# Changing a minibinder against Cmr5, one residue at a time

The target is the CRISPR type III-B/RAMP module-associated protein Cmr5, from Campylobacterota.

Target sequence: MSKSLEYYLPKAMDAIEQLKISNEKGEVPKQFNGYISSFGASLRQAGLLATVLVYRNENANAEESREKVVLAIEKMLGESIVVNNAVAKTMRNKVEQAAIALKLALRSYKLV

Starting binder sequence: DDEMEELLKILLKMVNNPNVTEKKLKMYLRHAGNLYKQVNAQLKKSGDEDEDDYKRLLRMVIKLYERTLEKLEEFSQ

Predicted starting complex, target first:
């Protein structure tokens, strides 16, 4: 059992609820699950900074906004990923662990 | 299905946390129900090779569900 998952899984569920990613029935849009998977792929292919900037550029007014993936991870970490247009050297590992936990948490939600 | 077992183990630890709130227990009960449906569906589709693994996972989900209910009833006292 991964100790990082033990640490991050409850934070992932809290973030999903606090950001209203889940609805009143505890259901999560299928799109959000897809956005998390794409985030992981983009992280590996394009790097952390580029991925976050792309995800943040989506308009916050859209319900299917990719920005909520970044917001959830930042809430899980308790800090901003990008500071002064840069990411700290240790941030990639934290973000990867949080994203893995967020993806795992979604297995226990009904996706609609 | 190593991810499901890990998820269930972590959820059980979260339910057993002495500081867990009633609100979180209600959420964990919903999660246990969702996982029961998923594991039960996989058991019905499984071949002989995987049947014992899914039966074990199902027992874990049932334990999670029952433990969550026990703790929720403590808030009703």

Every verdict on binding here comes from a computed assessment of a modelled interface, so neither structures nor outcomes are measured.

## Round 1: M27F

What happens when phenylalanine replaces M27, in the binder's second helix?

Result: Predicted binding is about the same, and the starting sequence remains the working design.

Methionine rests against target E17. The ring keeps that contact and also reaches target M13 and Y109. Meanwhile, binder H31 loses target M13 and binder R30 loses target G26, so the gains and losses may cancel.

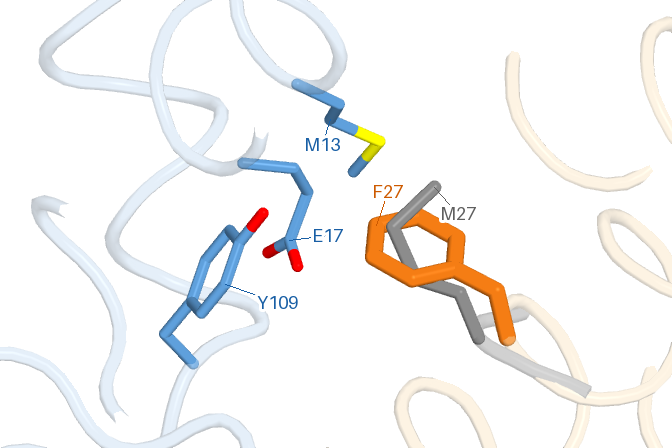
M27F beside target M13, E17 and Y109, with the old side chain in gray, the new one in orange and target residues in blue. In every panel, a dashed line is a polar contact in that particular model; the text follows the consensus of the predictions, so the two can differ.

## Round 2: L7N

How does the binder's first helix respond to asparagine in place of L7?

Result: The design is predicted to bind far worse, so leucine stays.

Leucine nestles against target L9 and L104, both hydrophobic. With asparagine, the binder cannot be placed reliably, leaving no new contacts to interpret. A polar amide probably suits this greasy patch poorly, since burying it means giving up hydrogen bonds to water.

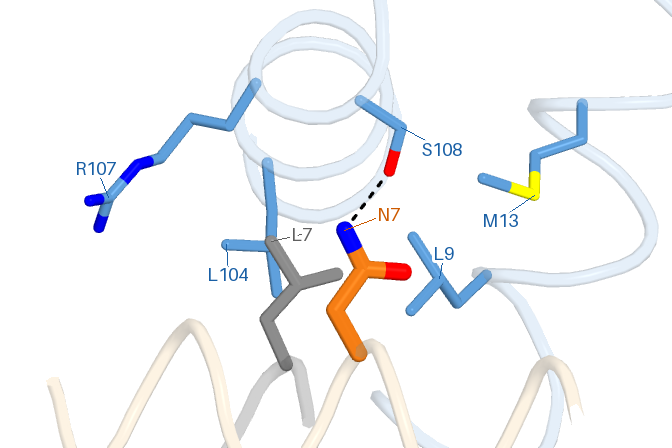
L7N with target L9, M13, L104, R107 and S108.

## Round 3: K24Y

What does tyrosine do at K24, in the binder's second helix?

Result: This change is expected to hurt a great deal, and it is dropped.

Lysine forms a salt bridge with target D14. Tyrosine, which is uncharged, lies against target P10 instead. Contacts shift elsewhere too: binder L11 gains target L9, for example, while binder E6 loses target L5. The missing charge pair is the likeliest cost, though the wider rearrangement may contribute.

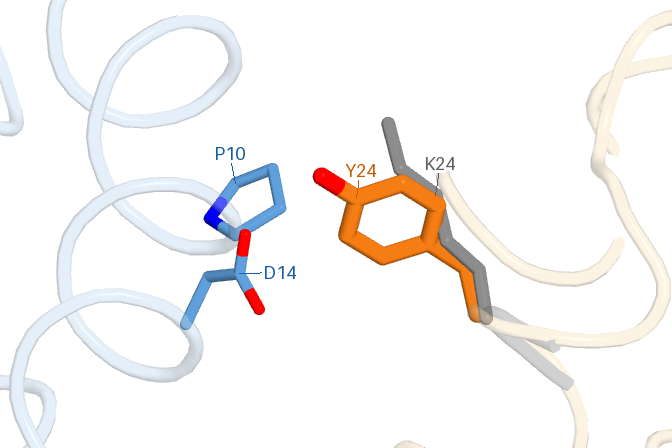
K24Y near target P10 and D14, with the old binder laid onto the new pose.

## Round 4: M14F

How does an aromatic ring compare with M14, in the binder's first helix?

Result: The phenylalanine version is predicted to bind worse, and the working design keeps methionine.

Both side chains touch target P10, so the contacts do not explain the difference.

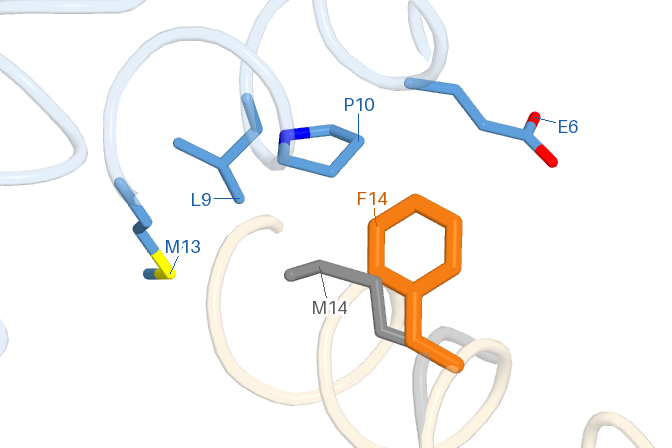
M14F with target E6, L9, P10 and M13.

## Round 5: M27R

What if binder M27 becomes a positively charged arginine?

Result: M27R is expected to help, and it joins the working design.

Arginine preserves methionine's contact with target E17 and adds a salt bridge to target D14. Its long chain carries a positive charge into an acidic stretch of the target helix. Since phenylalanine's extra contacts here bring no predicted gain, charge seems to matter more than bulk.

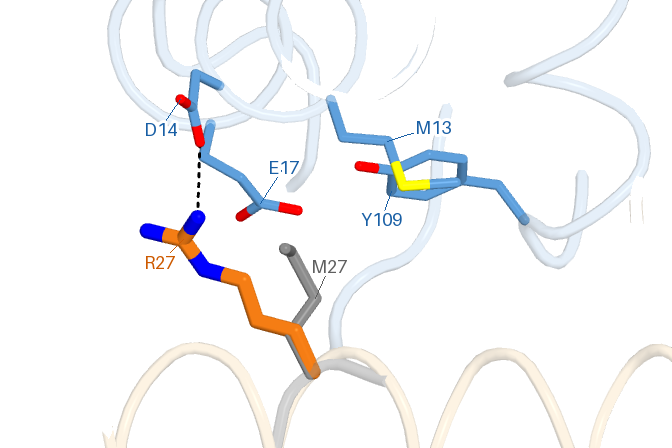
M27R among target M13, D14, E17 and Y109.

## Round 6: K24Q

With R27 in place, what follows from turning binder K24 into glutamine?

Result: Predicted binding gets worse, so K24 is retained.

Lysine's salt bridge to target D14 gives way to a glancing contact, although binder R27 picks up a salt bridge to target E17. Glutamine is polar but neutral. Together with the tyrosine outcome, this suggests that position 24 needs its positive charge, even with an arginine nearby.

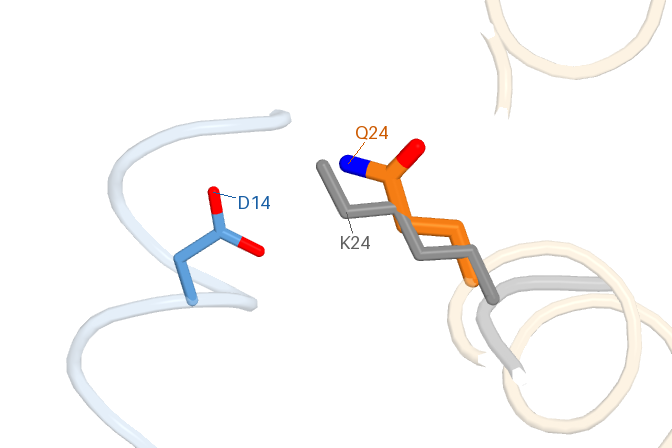
K24Q beside target D14.

## Round 7: M14L

How does leucine fare in place of binder M14?

Result: The swap is expected to hurt and is not carried forward.

Leucine meets target P10, as methionine does. Elsewhere, binder R27 gains a salt bridge to target E17, while binder K13 loses its packing against target E6. Both leucine and phenylalanine fall short here, so methionine's flexible, unbranched shape may fit best, though the contacts do not establish that.

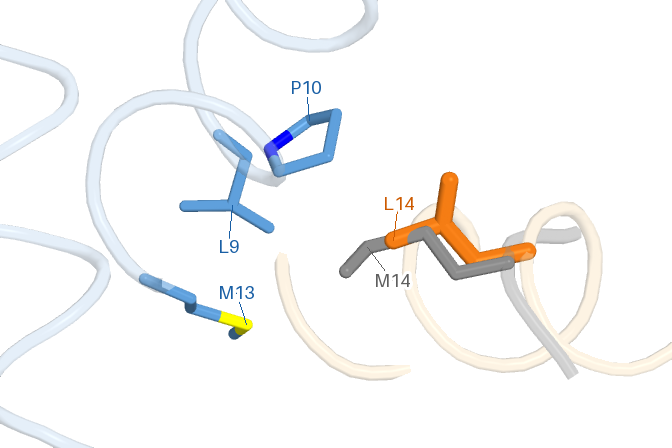
M14L with target L9, P10 and M13.

## Round 8: E6R

What comes of reversing the charge at E6, in the binder's first helix?

Result: With arginine, the design is predicted to bind worse. Glutamate stays.

Glutamate sits against target M1 and L5 and hydrogen bonds to the backbone of target S2. Arginine retains only L5, and binder R30 loses target G26. A carboxylate can accept a hydrogen bond from a backbone NH, which arginine's side chain cannot, so the change probably loosens the hold on the target's N-terminus.

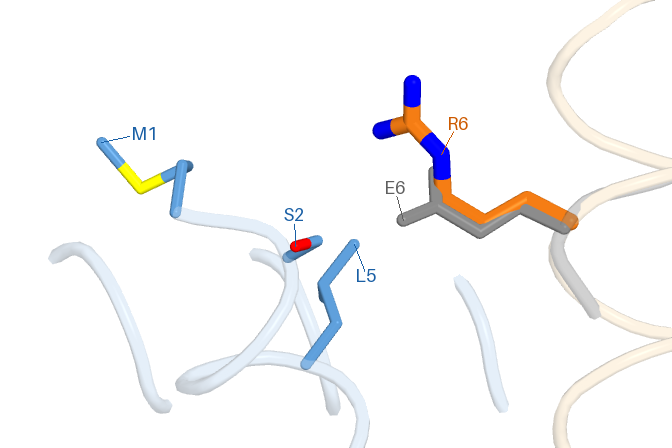
E6R near target M1, S2 and L5.

## Round 9: H31N

What is the effect of shrinking H31, in the binder's second helix, to asparagine?

Result: The new design is predicted to bind better and becomes the working design.

Histidine touches target M13, S108 and Y109, hydrogen bonding to both the side chain and backbone of S108. Asparagine gives up M13 and the backbone bond but keeps the rest. Binder R27 and Y28 now reach target M13, and binder N34 gains a hydrogen bond to the backbone of target Y109. The compact amide may let its neighbors settle closer.

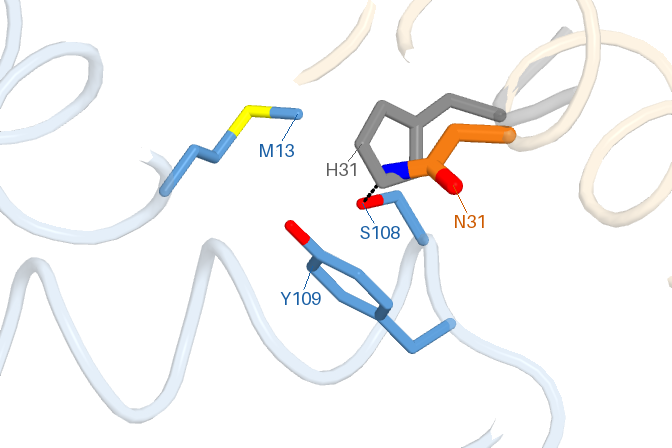
H31N with target M13, S108 and Y109.

## Round 10: D1W

What does tryptophan do in place of D1, in the loop that starts the binder?

Result: It is expected to hurt, so aspartate remains.

Aspartate makes a salt bridge with target R107, whereas tryptophan finds no lasting partner on the target. The change appears to give up a useful charge pair for nothing in return.

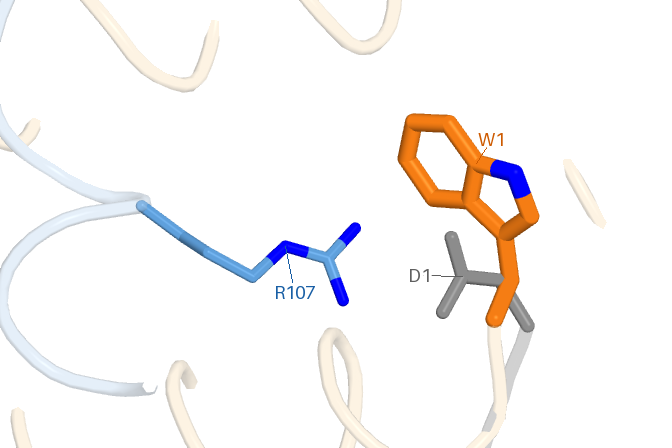
D1W beside target R107.

## Round 11: K23H

Does it matter if K23, in the binder's second helix, becomes histidine?

Result: The change is expected to help, and the working design takes it on.

Lysine has no consistent contact with the target. Histidine leans against target E17 and hydrogen bonds to it, and binder K13 regains its packing against target E6. A short, rigid ring may present a hydrogen bond donor more reliably than a mobile lysine does.

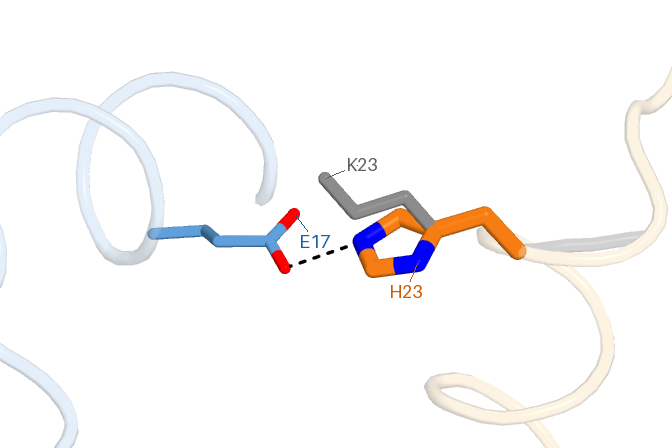
K23H beside target E17.

## Round 12: L7V

How does valine, a smaller hydrophobic residue, compare with binder L7?

Result: This version is predicted to bind worse and is set aside.

In the working design, leucine spans target L9, L104 and R107, while valine reaches only L104. Binder E3 gains target L104, but binder K13, M14 and R27 lose packing against target E6, L9 and M13, respectively. Taken with L7N, this suggests that the site needs reach as well as hydrophobicity.

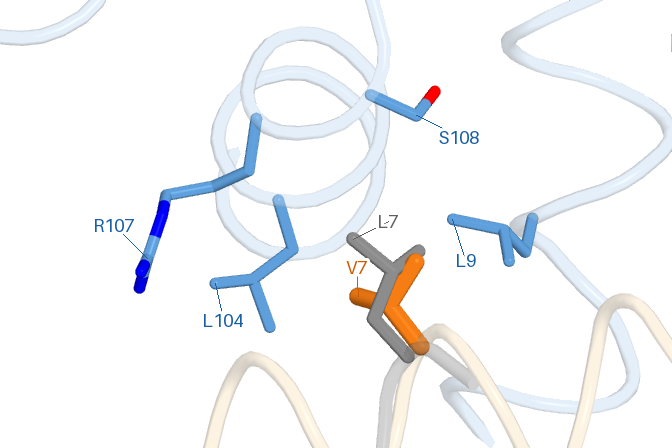
L7V with target L9, L104, R107 and S108.

## Round 13: K45T

What happens when threonine replaces K45, late in the binder's second helix?

Result: Predicted binding is essentially unchanged, and lysine stays.

Neither residue holds a contact with the target, so this charge probably lies too far from the interface to matter.

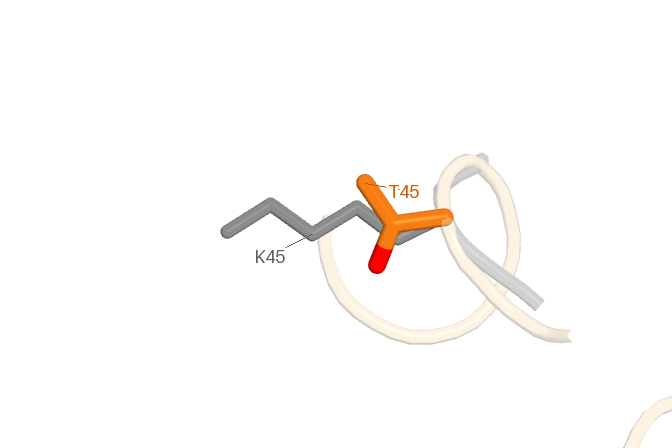
K45T, with no target residue close enough to be drawn.

## Round 14: L35I

Does it matter where the side chain branches at L35, in the binder's second helix?

Result: Isoleucine is expected neither to help nor to hurt, so leucine is kept.

Both isomers rest on target S108. Binder N31 gains a hydrogen bond to that residue's backbone, while binder N31 and N34 lose their contacts with target Y109. The trade appears to be roughly even.

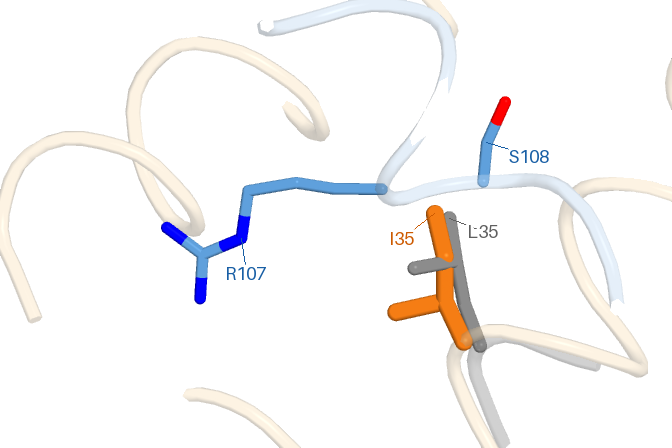
L35I near target R107 and S108.

## Round 15: L43Y

What does a larger, aromatic residue do at L43, in the binder's second helix?

Result: The design is predicted to bind about as well as before, and the change is not adopted.

Leucine does not engage the target, and neither does tyrosine, despite its longer reach.

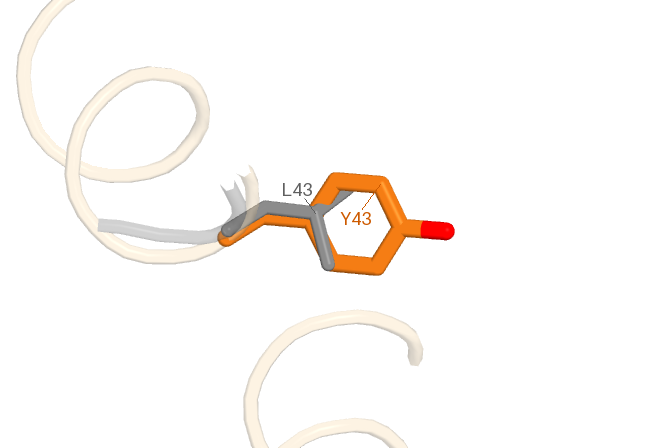
L43Y, with no target residue near enough to show.

## Round 16: L12M

How does methionine fare at L12, in the binder's first helix?

Result: No real difference in binding is predicted, and L12 remains.

Its binder neighbors L11 and K13 both meet the target, but position 12 makes no stable contact with either side chain in place. Successive residues in a helix point in different directions, which likely explains the indifference.

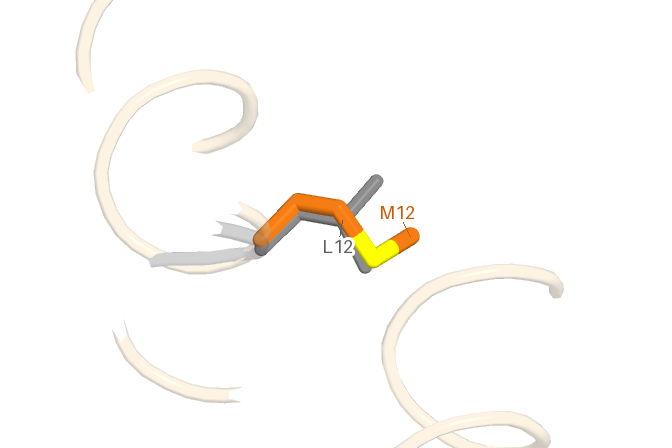
L12M, with no target residue close enough to appear.

## Round 17: N40S

What if N40, in the binder's second helix, is trimmed to serine?

Result: Predicted binding holds level, so the working design keeps asparagine.

One small polar residue replaces another, and neither has a regular partner on the target. The interface seems unaffected.

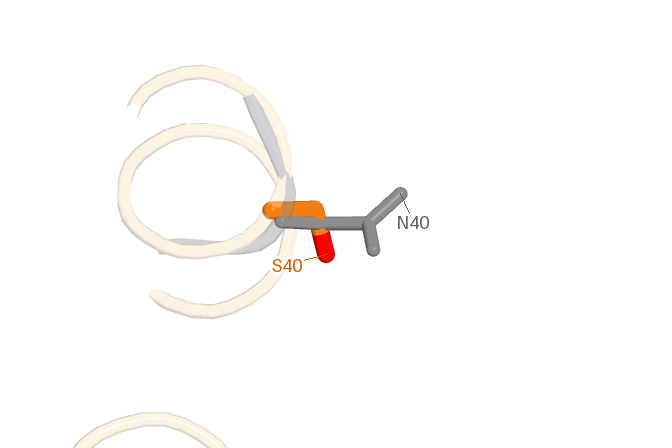
N40S, with no target residue within drawing range.

## Round 18: N31F

What does phenylalanine do at binder position 31, now an asparagine?

Result: N31F is expected to hurt, and asparagine stays.

The ring touches target M13, S108 and Y109 but cannot make asparagine's side-chain hydrogen bond to S108. Binder Y28 loses target M13, binder M14 loses target L9, and binder N34 loses its bond to the backbone of target Y109. Histidine and phenylalanine both trail asparagine, suggesting that a ring here displaces useful neighboring contacts.

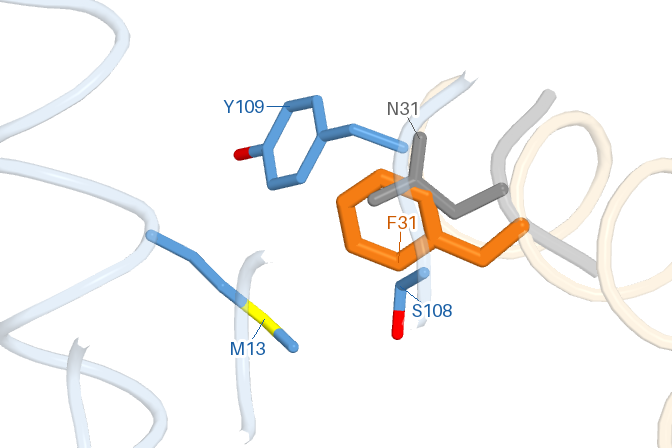
N31F with target M13, S108 and Y109.

## Round 19: Q38F

How does phenylalanine compare with Q38, in the binder's second helix?

Result: The two are predicted to bind about equally well, and glutamine is retained.

Glutamine hydrogen bonds to the backbone of target R107, a residue the ring only grazes. Binder R27 and N31 gain backbone hydrogen bonds to target M13 and S108, respectively, while some packing against target M1, M13 and Y109 disappears. These shifts may offset one another.

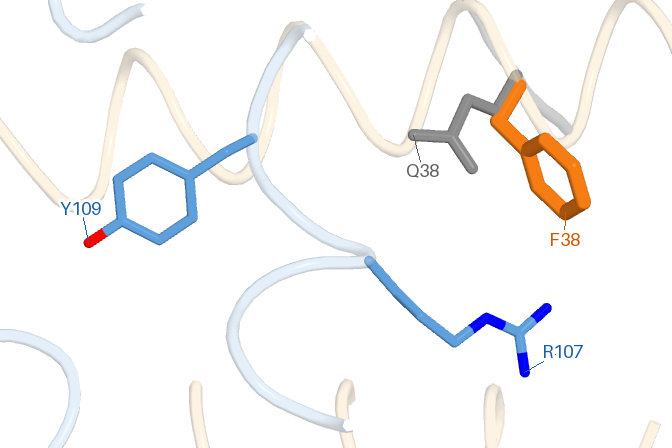
Q38F near target R107 and Y109.

## The final design: K23H, M27R and H31N

The best design overall carries K23H, M27R and H31N. It is predicted to bind far better than the starting design, and its interface is modelled with confidence.

Final sequence: DDEMEELLKILLKMVNNPNVTEHKLKRYLRNAGNLYKQVNAQLKKSGDEDEDDYKRLLRMVIKLYERTLEKLEEFSQ

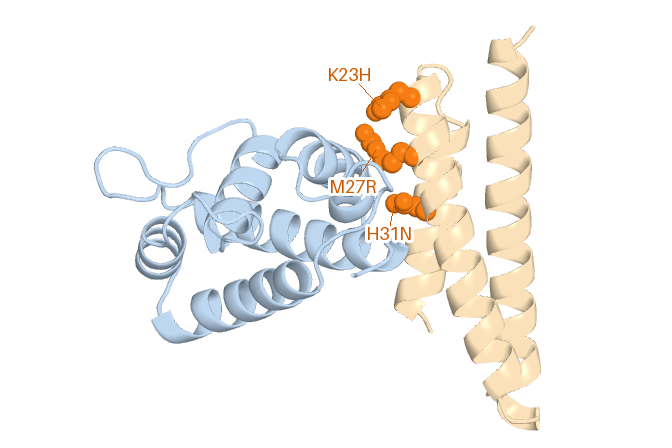
The whole final complex, with the target in pale blue, the binder in pale orange and the side chains changed by K23H, M27R and H31N as orange spheres.

## What this target wants from a binder

The predictions favor a hydrophobic face on the binder's first helix, where L7, I10, L11 and M14 gather around target L9. Leucine is preferred at position 7 over a shorter or polar residue, and methionine at position 14 over leucine or phenylalanine. Charged residues border this face: binder D1 and E3 pair with target R107, binder K13 pairs with target E6, and binder E6 bonds to the backbone of target S2.

On the second helix, they favor positive charges and hydrogen bond donors opposite target D14 and E17, supplied by binder H23, K24 and R27. Farther along, a small amide at binder position 31 suits target S108 and Y109, whose backbones binder N34 also engages. Binder positions 35 and 38 tolerate the replacements tried, and changes away from the interface, at 12, 40, 43 and 45, make little predicted difference.

The changes to avoid, according to these predictions, are those that remove the charge at binder position 1 or 24, reverse it at 6, shorten or polarize the side chain at 7, or put a bulky ring at 14 or 31.